The target is a BLUF domain-containing protein from Mucilaginibacter.

Target sequence: MEYLVYISTAKKLMGDDELLNLLQTARIKNFAHNVTGMLLYSEGTFIQALEGEKEDLYKIYNAIQLDSRHRNIVLMITGMVEERIFPKWSMAFASVNAGLLKNVEGFLNPANKNVASDNNHTAVIMLKTFAETNKLSLSFN

Starting nanobody (VHH), numbered sequentially along the chain: QLQLVESGGGLVQAGGSMRLSCAASRNITKYTMGWHRQAPGKQRELVAKIYNGETTYADSVKGRFTISRDNTKNTVYLQMNSLKVEDTAVYYCAALDIKYGEFYWGQGTQVTVSS

Predicted structure:
């Protein structure tokens, strides 16, 4: 199967309700297409790794490119992967209400473990670097 | 289901102009509308998108292509000027409702730019 990583700029700073809506709709859509991955947001910047079969992956990516909530989408890397790195699509963002979000399915919080199957993969390194630089408290294993 | 049907493609000489149309089966006001294209052996790429009057273009087409929409006719247009051989592709109309995650394609229309 294939993977990609992209980075983009939110059109405006997004609040928790907008990010939660994005989380919920993306989980449903990605699950329906057998696309998995991880989306991170901090202060107007998105980074996402996506993985799936070529046709499904690029259908999801093409929909993402059309999304009016962001711009300046830069495809950083593409490649082949033998097995899924992020087998459950999930999302992380900083929130003053993180305690209320801990039970939201697909929201990553500090207690989540084993969020990636291969911590040496380039996609994991990119997302880990973003999370560390932006102080998102995530546990990559 | 939203159905999208492209028209207006064909053969054009380099430096020429062409206008693509995309007819939608129902009202398109709530959708972000756009055009993607796929050249032989390449991945499908965004060309232009429009939502609430705001437009975005791929760098390769800025200043040459213009996207527009007429919500009363449920139609989206792509005006293509100063066409290059590199613009040769199948062009697809697309629609996204970001609130519900609904995404739709058309069947595509071939644009061929000859030197």
């Amino acid at each position: 199967m294939e993977y990609l990583v992209y980075i983009s700029t939110a059109k405006k700073l997004m609040g928790d309700d907008e990010l939660l809506n994005l989380l919920q709709t993306a989980r449903i859509k990605n699950f329906a297409h057998n696309v998995t991955g991880m989306l991170l947001y901090s202060e107007g910047t998105f980074i996402q790794a996506l993985e799936g079969e070529k046709e499904d992956l690029y259908k999801i990516y093409n929909a993402i490119q059309l999304d009016s909530r962001h711009r300046n989408i830069v495809l950083m890397i593409t490649g082949m992967v033998e097995e899924r790195i992020f087998p459950k699509w999930s999302m992380a963002f900083a929130s003053v209400n993180a305690g209320l979000l801990k039970n939201v399915e697909g929201f990553l919080n500090p207690a989540n473990k084993n969020v990636a199957s291969d911590n040496n993969h380039t996609a994991v390194i990119m997302l880990k670097t973003f999370a560390e630089t932006n102080k998102l408290s995530l546990s990559f294993n | 289901q939203l159905q999208l049907v492209e028209s207006g493609g064909g053969l054009v000489q380099a430096g020429g102009s062409m206008r693509l149309s995309c007819a939608a089966s129902r009202n398109i006001t709530k959708y972000t509308m756009g055009w993607h294209r796929q050249a032989p052996g390449k991945q499908r790429e965004l060309v232009a998108k429009i939502y609430n009057g705001e437009t975005t273009y791929a760098d390769s087409v800025k200043g040459r292509f213009t996207i527009s929409r007429d919500n009363t006719k449920n139609t989206v247009y792509l005006q293509m000027n100063s066409l290059k051989v590199e613009d040769t592709a199948v062009y697809y109309c697309a629609a996204l409702d970001i609130k519900y995650g609904e995404f739709y394609w058309g069947q595509g229309t071939q644009v061929t730019v000859s030197s």

Nothing here is measured in a lab: both the structures and the outcomes are computed predictions.

## Variant 1: positions 34, 95 and 100

The binder edits are Gly34 to Lys in CDR1, plus Ala95 to Met and Tyr100 to Asn in CDR3. Gly34 and Ala95 graze target Leu66, and Tyr100 grazes target Thr25. With these edits, the binder is expected to bind far less tightly than the starting design. No reliable pose emerges. Long side chains may crowd Leu66, but no single edit can be blamed.

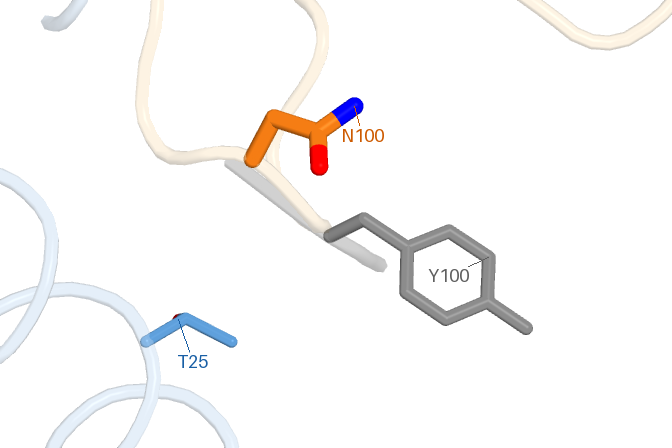
Tyr100 to Asn near target Thr25, overlaid on the earlier pose, with the old side chain gray, the new one orange and the target blue. The close-ups each come from a single predicted structure, whose polar contacts are dashed; some don't hold up in repeat predictions, and the text doesn't count them.

## Variant 2: positions 54, 94 and 98

Glu54 to Gln in CDR2 comes with Ala94 to Tyr and Ile98 to Ser in CDR3. Glu54 forms a salt bridge with target Lys11, Ala94 brushes target Leu66, and Ile98 rests against target Asp67 and Arg69. Carrying these edits, the binder is predicted to attach much less firmly. Its placement is uncertain, and lost charge, lost packing or added bulk could each contribute.

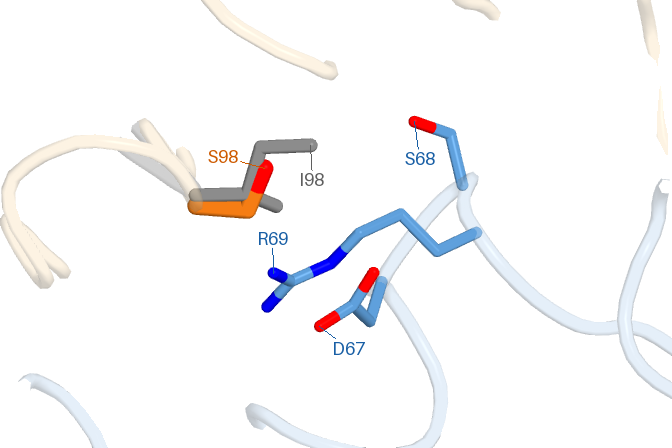
Ile98 to Ser, overlaid on the earlier pose, with target Asp67, Ser68 and Arg69.

## Variant 3: position 103

The only edit is Phe103 to Gln in CDR3, where the ring lies against Ala63 and Leu66 on a target helix. In the prediction, this binder falls far short of the starting design. It finds no convincing pose, probably because a polar amide cannot replace an aromatic ring on that nonpolar patch.

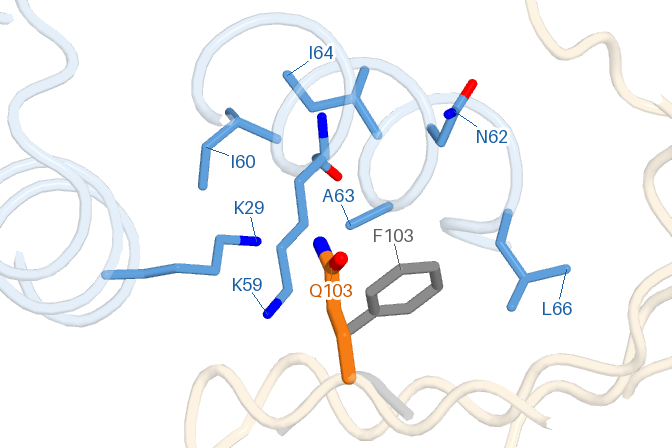
Phe103 to Gln, overlaid on the earlier pose, with target residues including Asn62, Ala63 and Leu66.

## Variant 4: position 32

Thr32 to Asp changes a CDR1 residue that touches target Leu66 and Ser68 and hydrogen bonds to the latter. The edit is predicted to favor complex formation and is carried forward. Asp32 keeps the Ser68 contacts but gives up Leu66. A carboxylate may be a better hydrogen bond acceptor here, enough to offset the nearby negative charge of target Asp67.

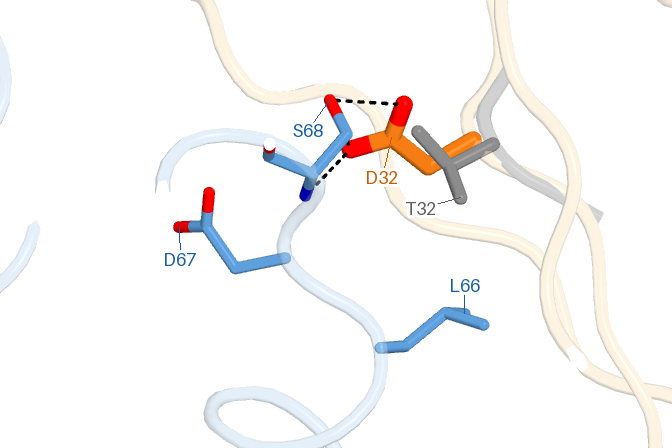
Thr32 to Asp beside target Leu66, Asp67 and Ser68.

## Variant 5: position 56

Next is Thr56 to Asp, at a CDR2 position with no consistent target contact. With this edit, the binder is expected to bind more tightly, so Asp56 joins Asp32 in the best design so far. The new side chain only skims target Arg71. Charge attraction, which needs no close packing, is a plausible reason for the gain.

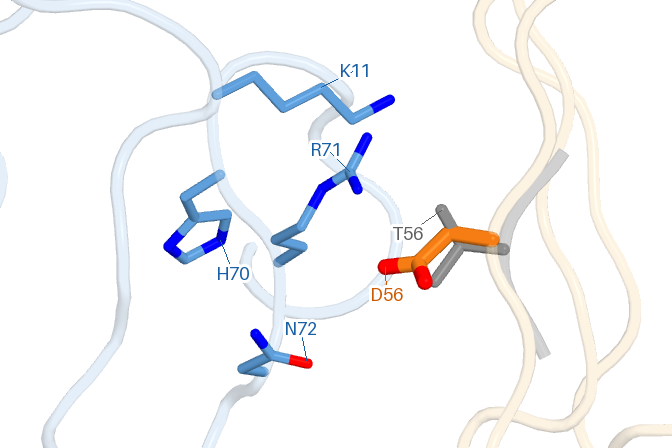
Thr56 to Asp with target Lys11, His70, Arg71 and Asn72.

## Variant 6: position 56 again

Asp56 to Trp replaces the acid near target Arg71 with a large aromatic group. Carrying it, the binder is predicted to attach far less firmly. Trp56 finds no lasting partner, binder His36 and Leu46 lose their packing against target Leu66, and binder Leu96 leaves target Ala63. This suggests that, besides removing a useful charge, the edit disturbs the wider fit.

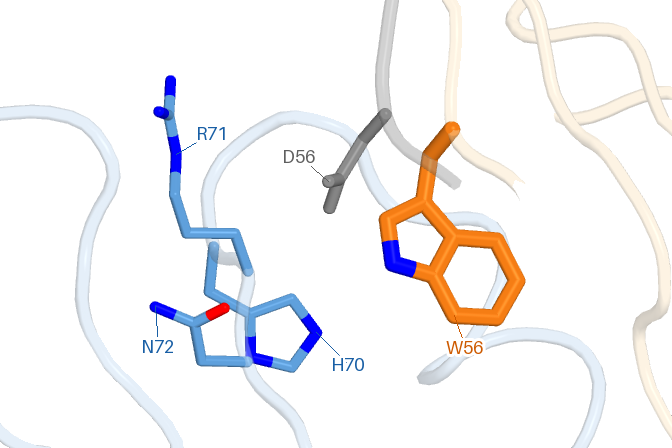
Asp56 to Trp with target His70, Arg71 and Asn72.

## Variant 7: positions 32, 54 and 98

This variant combines Asp32 to Ile, Glu54 to Ala and Ile98 to Thr. Asp32 hydrogen bonds to the side chain and backbone of target Ser68, Glu54 pairs with target Lys11, and Ile98 leans on target Asp67 and Arg69. The modelled binder underperforms the best design so far by a wide margin.

Ile32 packs along target Leu66, Asp67 and Ser68 without hydrogen bonding, while Ala54 and Thr98 make only glancing contacts. The extra packing at 32 apparently cannot make up for the combined losses.

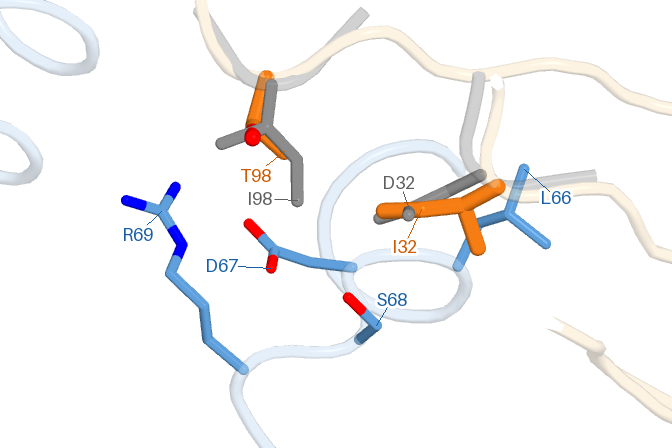
Asp32 to Ile and Ile98 to Thr along target Leu66 through Arg69.

## Variant 8: position 34

Gly34 to Ala adds one methyl group where the binder just reaches target Leu66. The edit is predicted to strongly disfavor complex formation. There is no dependable pose to inspect, but there may be no room for a side chain between the binder backbone and that leucine.

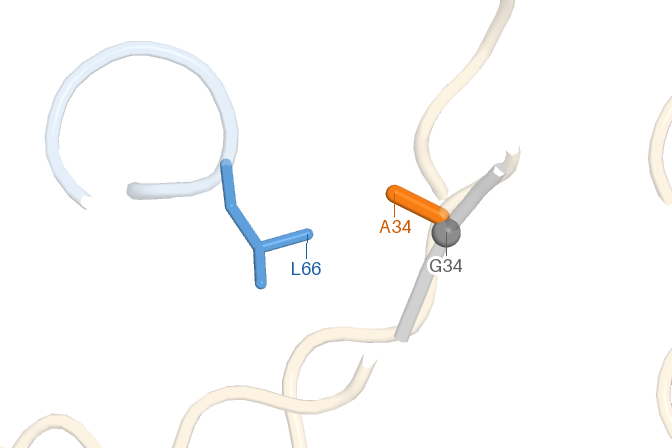
Gly34 to Ala next to target Leu66.

## Variant 9: positions 34, 51 and 98

Gly34 to Ser comes with Tyr51 to Gln in CDR2 and Ile98 to Arg. Gly34 borders target Leu66, Tyr51 lies against target Ser68, and Ile98 contacts target Asp67 and Arg69. With all three, the binder is expected to bind much less tightly. The pose is unresolved. Given the alanine result, Ser34 could be enough to explain this, though it is not tested alone.

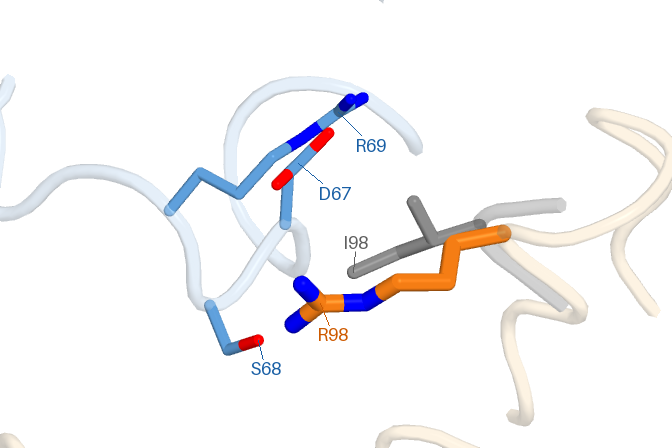
Ile98 to Arg, overlaid on the earlier pose, with target Asp67, Ser68 and Arg69.

## Variant 10: position 95

Ala95 to Ile enlarges a residue in light contact with target Leu66. Carrying this edit, the binder is predicted to attach less firmly. Ile95 still only brushes the leucine, and binder Leu96 loses target Ala63. The branched side chain may shift the base of CDR3, but the contacts offer no clear explanation.

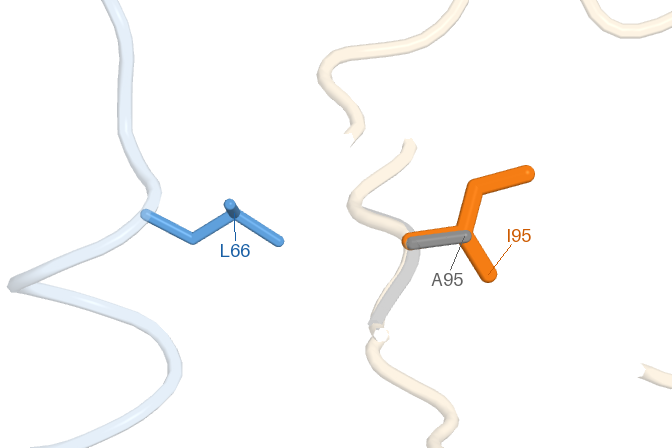
Ala95 to Ile near target Leu66.

## Variant 11: position 99

Lys99 to Tyr alters a CDR3 residue that grazes target Thr25. In the prediction, this binder roughly matches the best design so far, and the edit is not kept. Tyr99 makes only faint contact with target Asn21 and Thr25, which suggests a peripheral position. Binder Leu96 loses target Ala63 here too, so that contact seems dispensable.

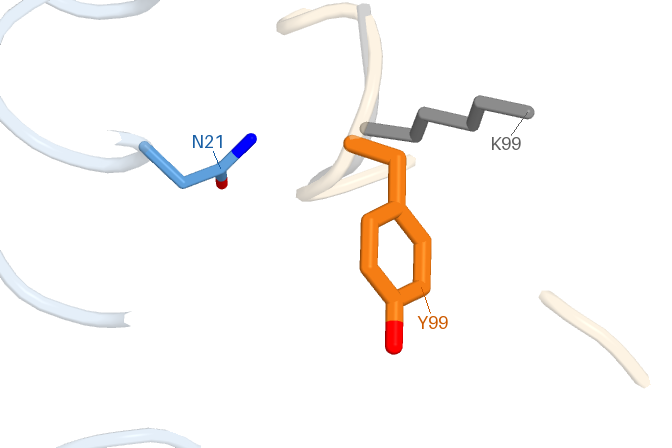
Lys99 to Tyr with target Asn21.

## Variant 12: position 96

Leu96 to Arg puts a charge where CDR3 fits against target Ala63, Leu66 and Asp67. The edit is predicted to disfavor complex formation.

Arg96 still contacts Leu66 and gains a salt bridge to Asp67, but it also approaches positively charged target Arg69, which binder Ile98 no longer packs against. Repulsion and lost packing probably outweigh both the bridge and the new contacts of binder Asp32 with target Leu66 and Asp67.

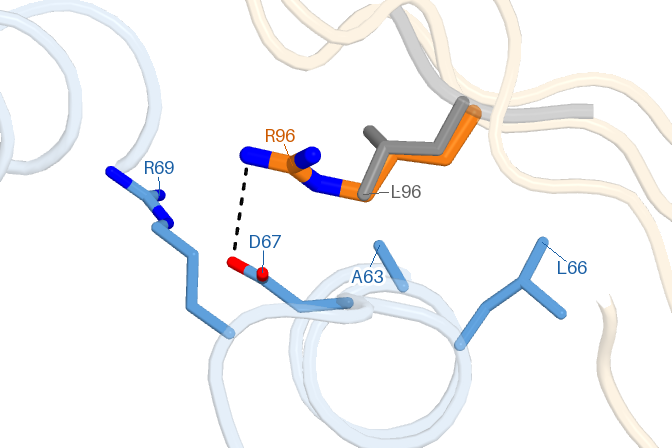
Leu96 to Arg among target Ala63, Leu66, Asp67 and Arg69.

## Variant 13: position 51

Tyr51 to Phe removes the hydroxyl from the ring lying against target Ser68. With this edit, the binder is expected to bind about as tightly, and Tyr51 stays. Phe51 makes the same contact, so the hydroxyl appears to add little.

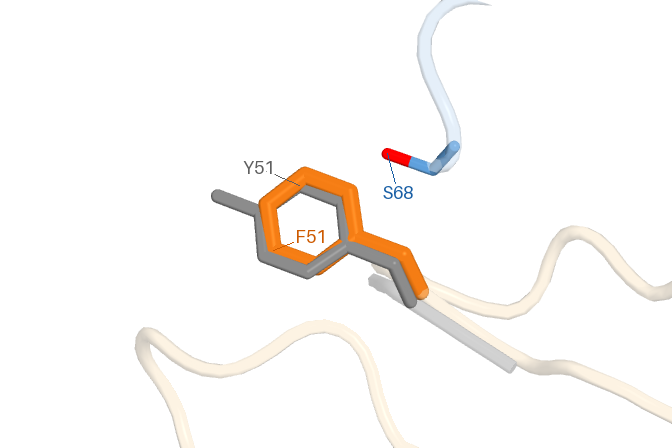
Tyr51 to Phe beside target Ser68.

## Variant 14: positions 54, 101 and 102

Glu54 to Asp is combined with two CDR3 edits, Gly101 to Leu and Glu102 to Asp. Glu54 pairs with target Lys11, while Gly101 and Glu102 only skim target Lys29. Carrying these edits, the binder is predicted to attach more firmly, and all three are kept.

Asp54 preserves the Lys11 salt bridge, Leu101 settles against target Thr25, Ala26 and Lys29, and Asp102 forms a salt bridge with Lys29. The new hold on this second helix is a likely source of the gain, though the edits' contributions cannot be separated.

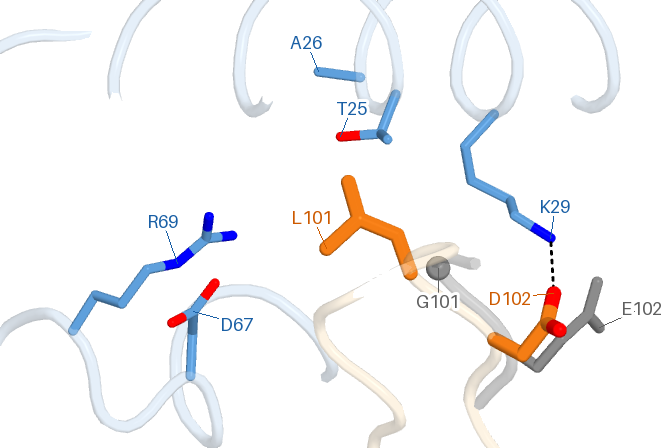
Gly101 to Leu and Glu102 to Asp with target residues including Thr25, Ala26 and Lys29.

## Variant 15: position 98

Ile98 to Asp replaces a side chain that now rests on target Arg69. The modelled binder underperforms the best design so far. Asp98 forms no salt bridge or other stable contact. Isoleucine probably suits the arginine's hydrocarbon stem, while an acid may be repelled by nearby target Asp67.

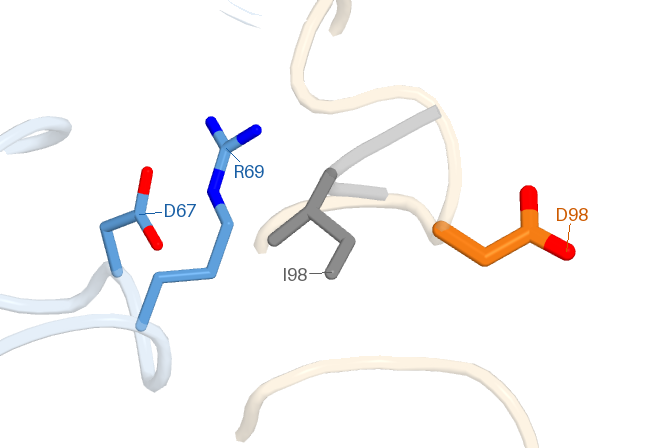
Ile98 to Asp with target Asp67 and Arg69.

## What the target wants

The best design overall comes from variant 14 and is predicted to bind far better than the start. It carries Thr32 to Asp, Glu54 to Asp, Thr56 to Asp, Gly101 to Leu and Glu102 to Asp, and its interface is modelled with confidence.

Final sequence: QLQLVESGGGLVQAGGSMRLSCAASRNITKYDMGWHRQAPGKQRELVAKIYNGDTDYADSVKGRFTISRDNTKNTVYLQMNSLKVEDTAVYYCAALDIKYLDFYWGQGTQVTVSS

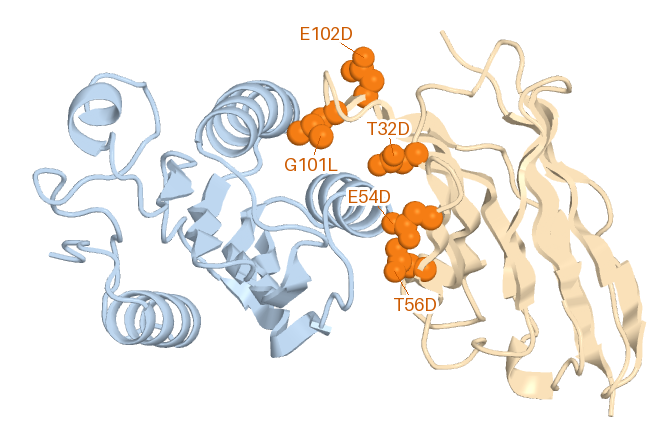
The final complex, with the target pale blue, the binder pale orange and the side chains that differ from the start as orange spheres.

The predictions favor a close, largely nonpolar fit around target Leu66, with an aromatic ring at binder position 103, leucine at 96 and glycine at 34. Binder framework residues His36, Gln43, Leu46 and Trp105 line the same helix, and binder Lys49 hydrogen bonds to the backbone of target Gln65, Asp67 and His70. These five are never edited, so their importance is untested.

Around that center, the favored binder has Asp32 accepting hydrogen bonds from target Ser68, Tyr or Phe at 51 against the same serine, and nonpolar Ile98 on target Arg69. Acids meet the target's lysines: in the final model, binder Asp54 and Asp56 both pair with Lys11, and binder Asp102 pairs with Lys29, where binder Leu101 adds packing.

The predictions argue against even a small side chain at 34, extra bulk at 56 or 95, and a polar replacement for Phe103. They also discourage trading the nonpolar residues at 96 and 98 for charges, probably because target Asp67 and Arg69 sit close together and a charge drawn to one risks repelling the other.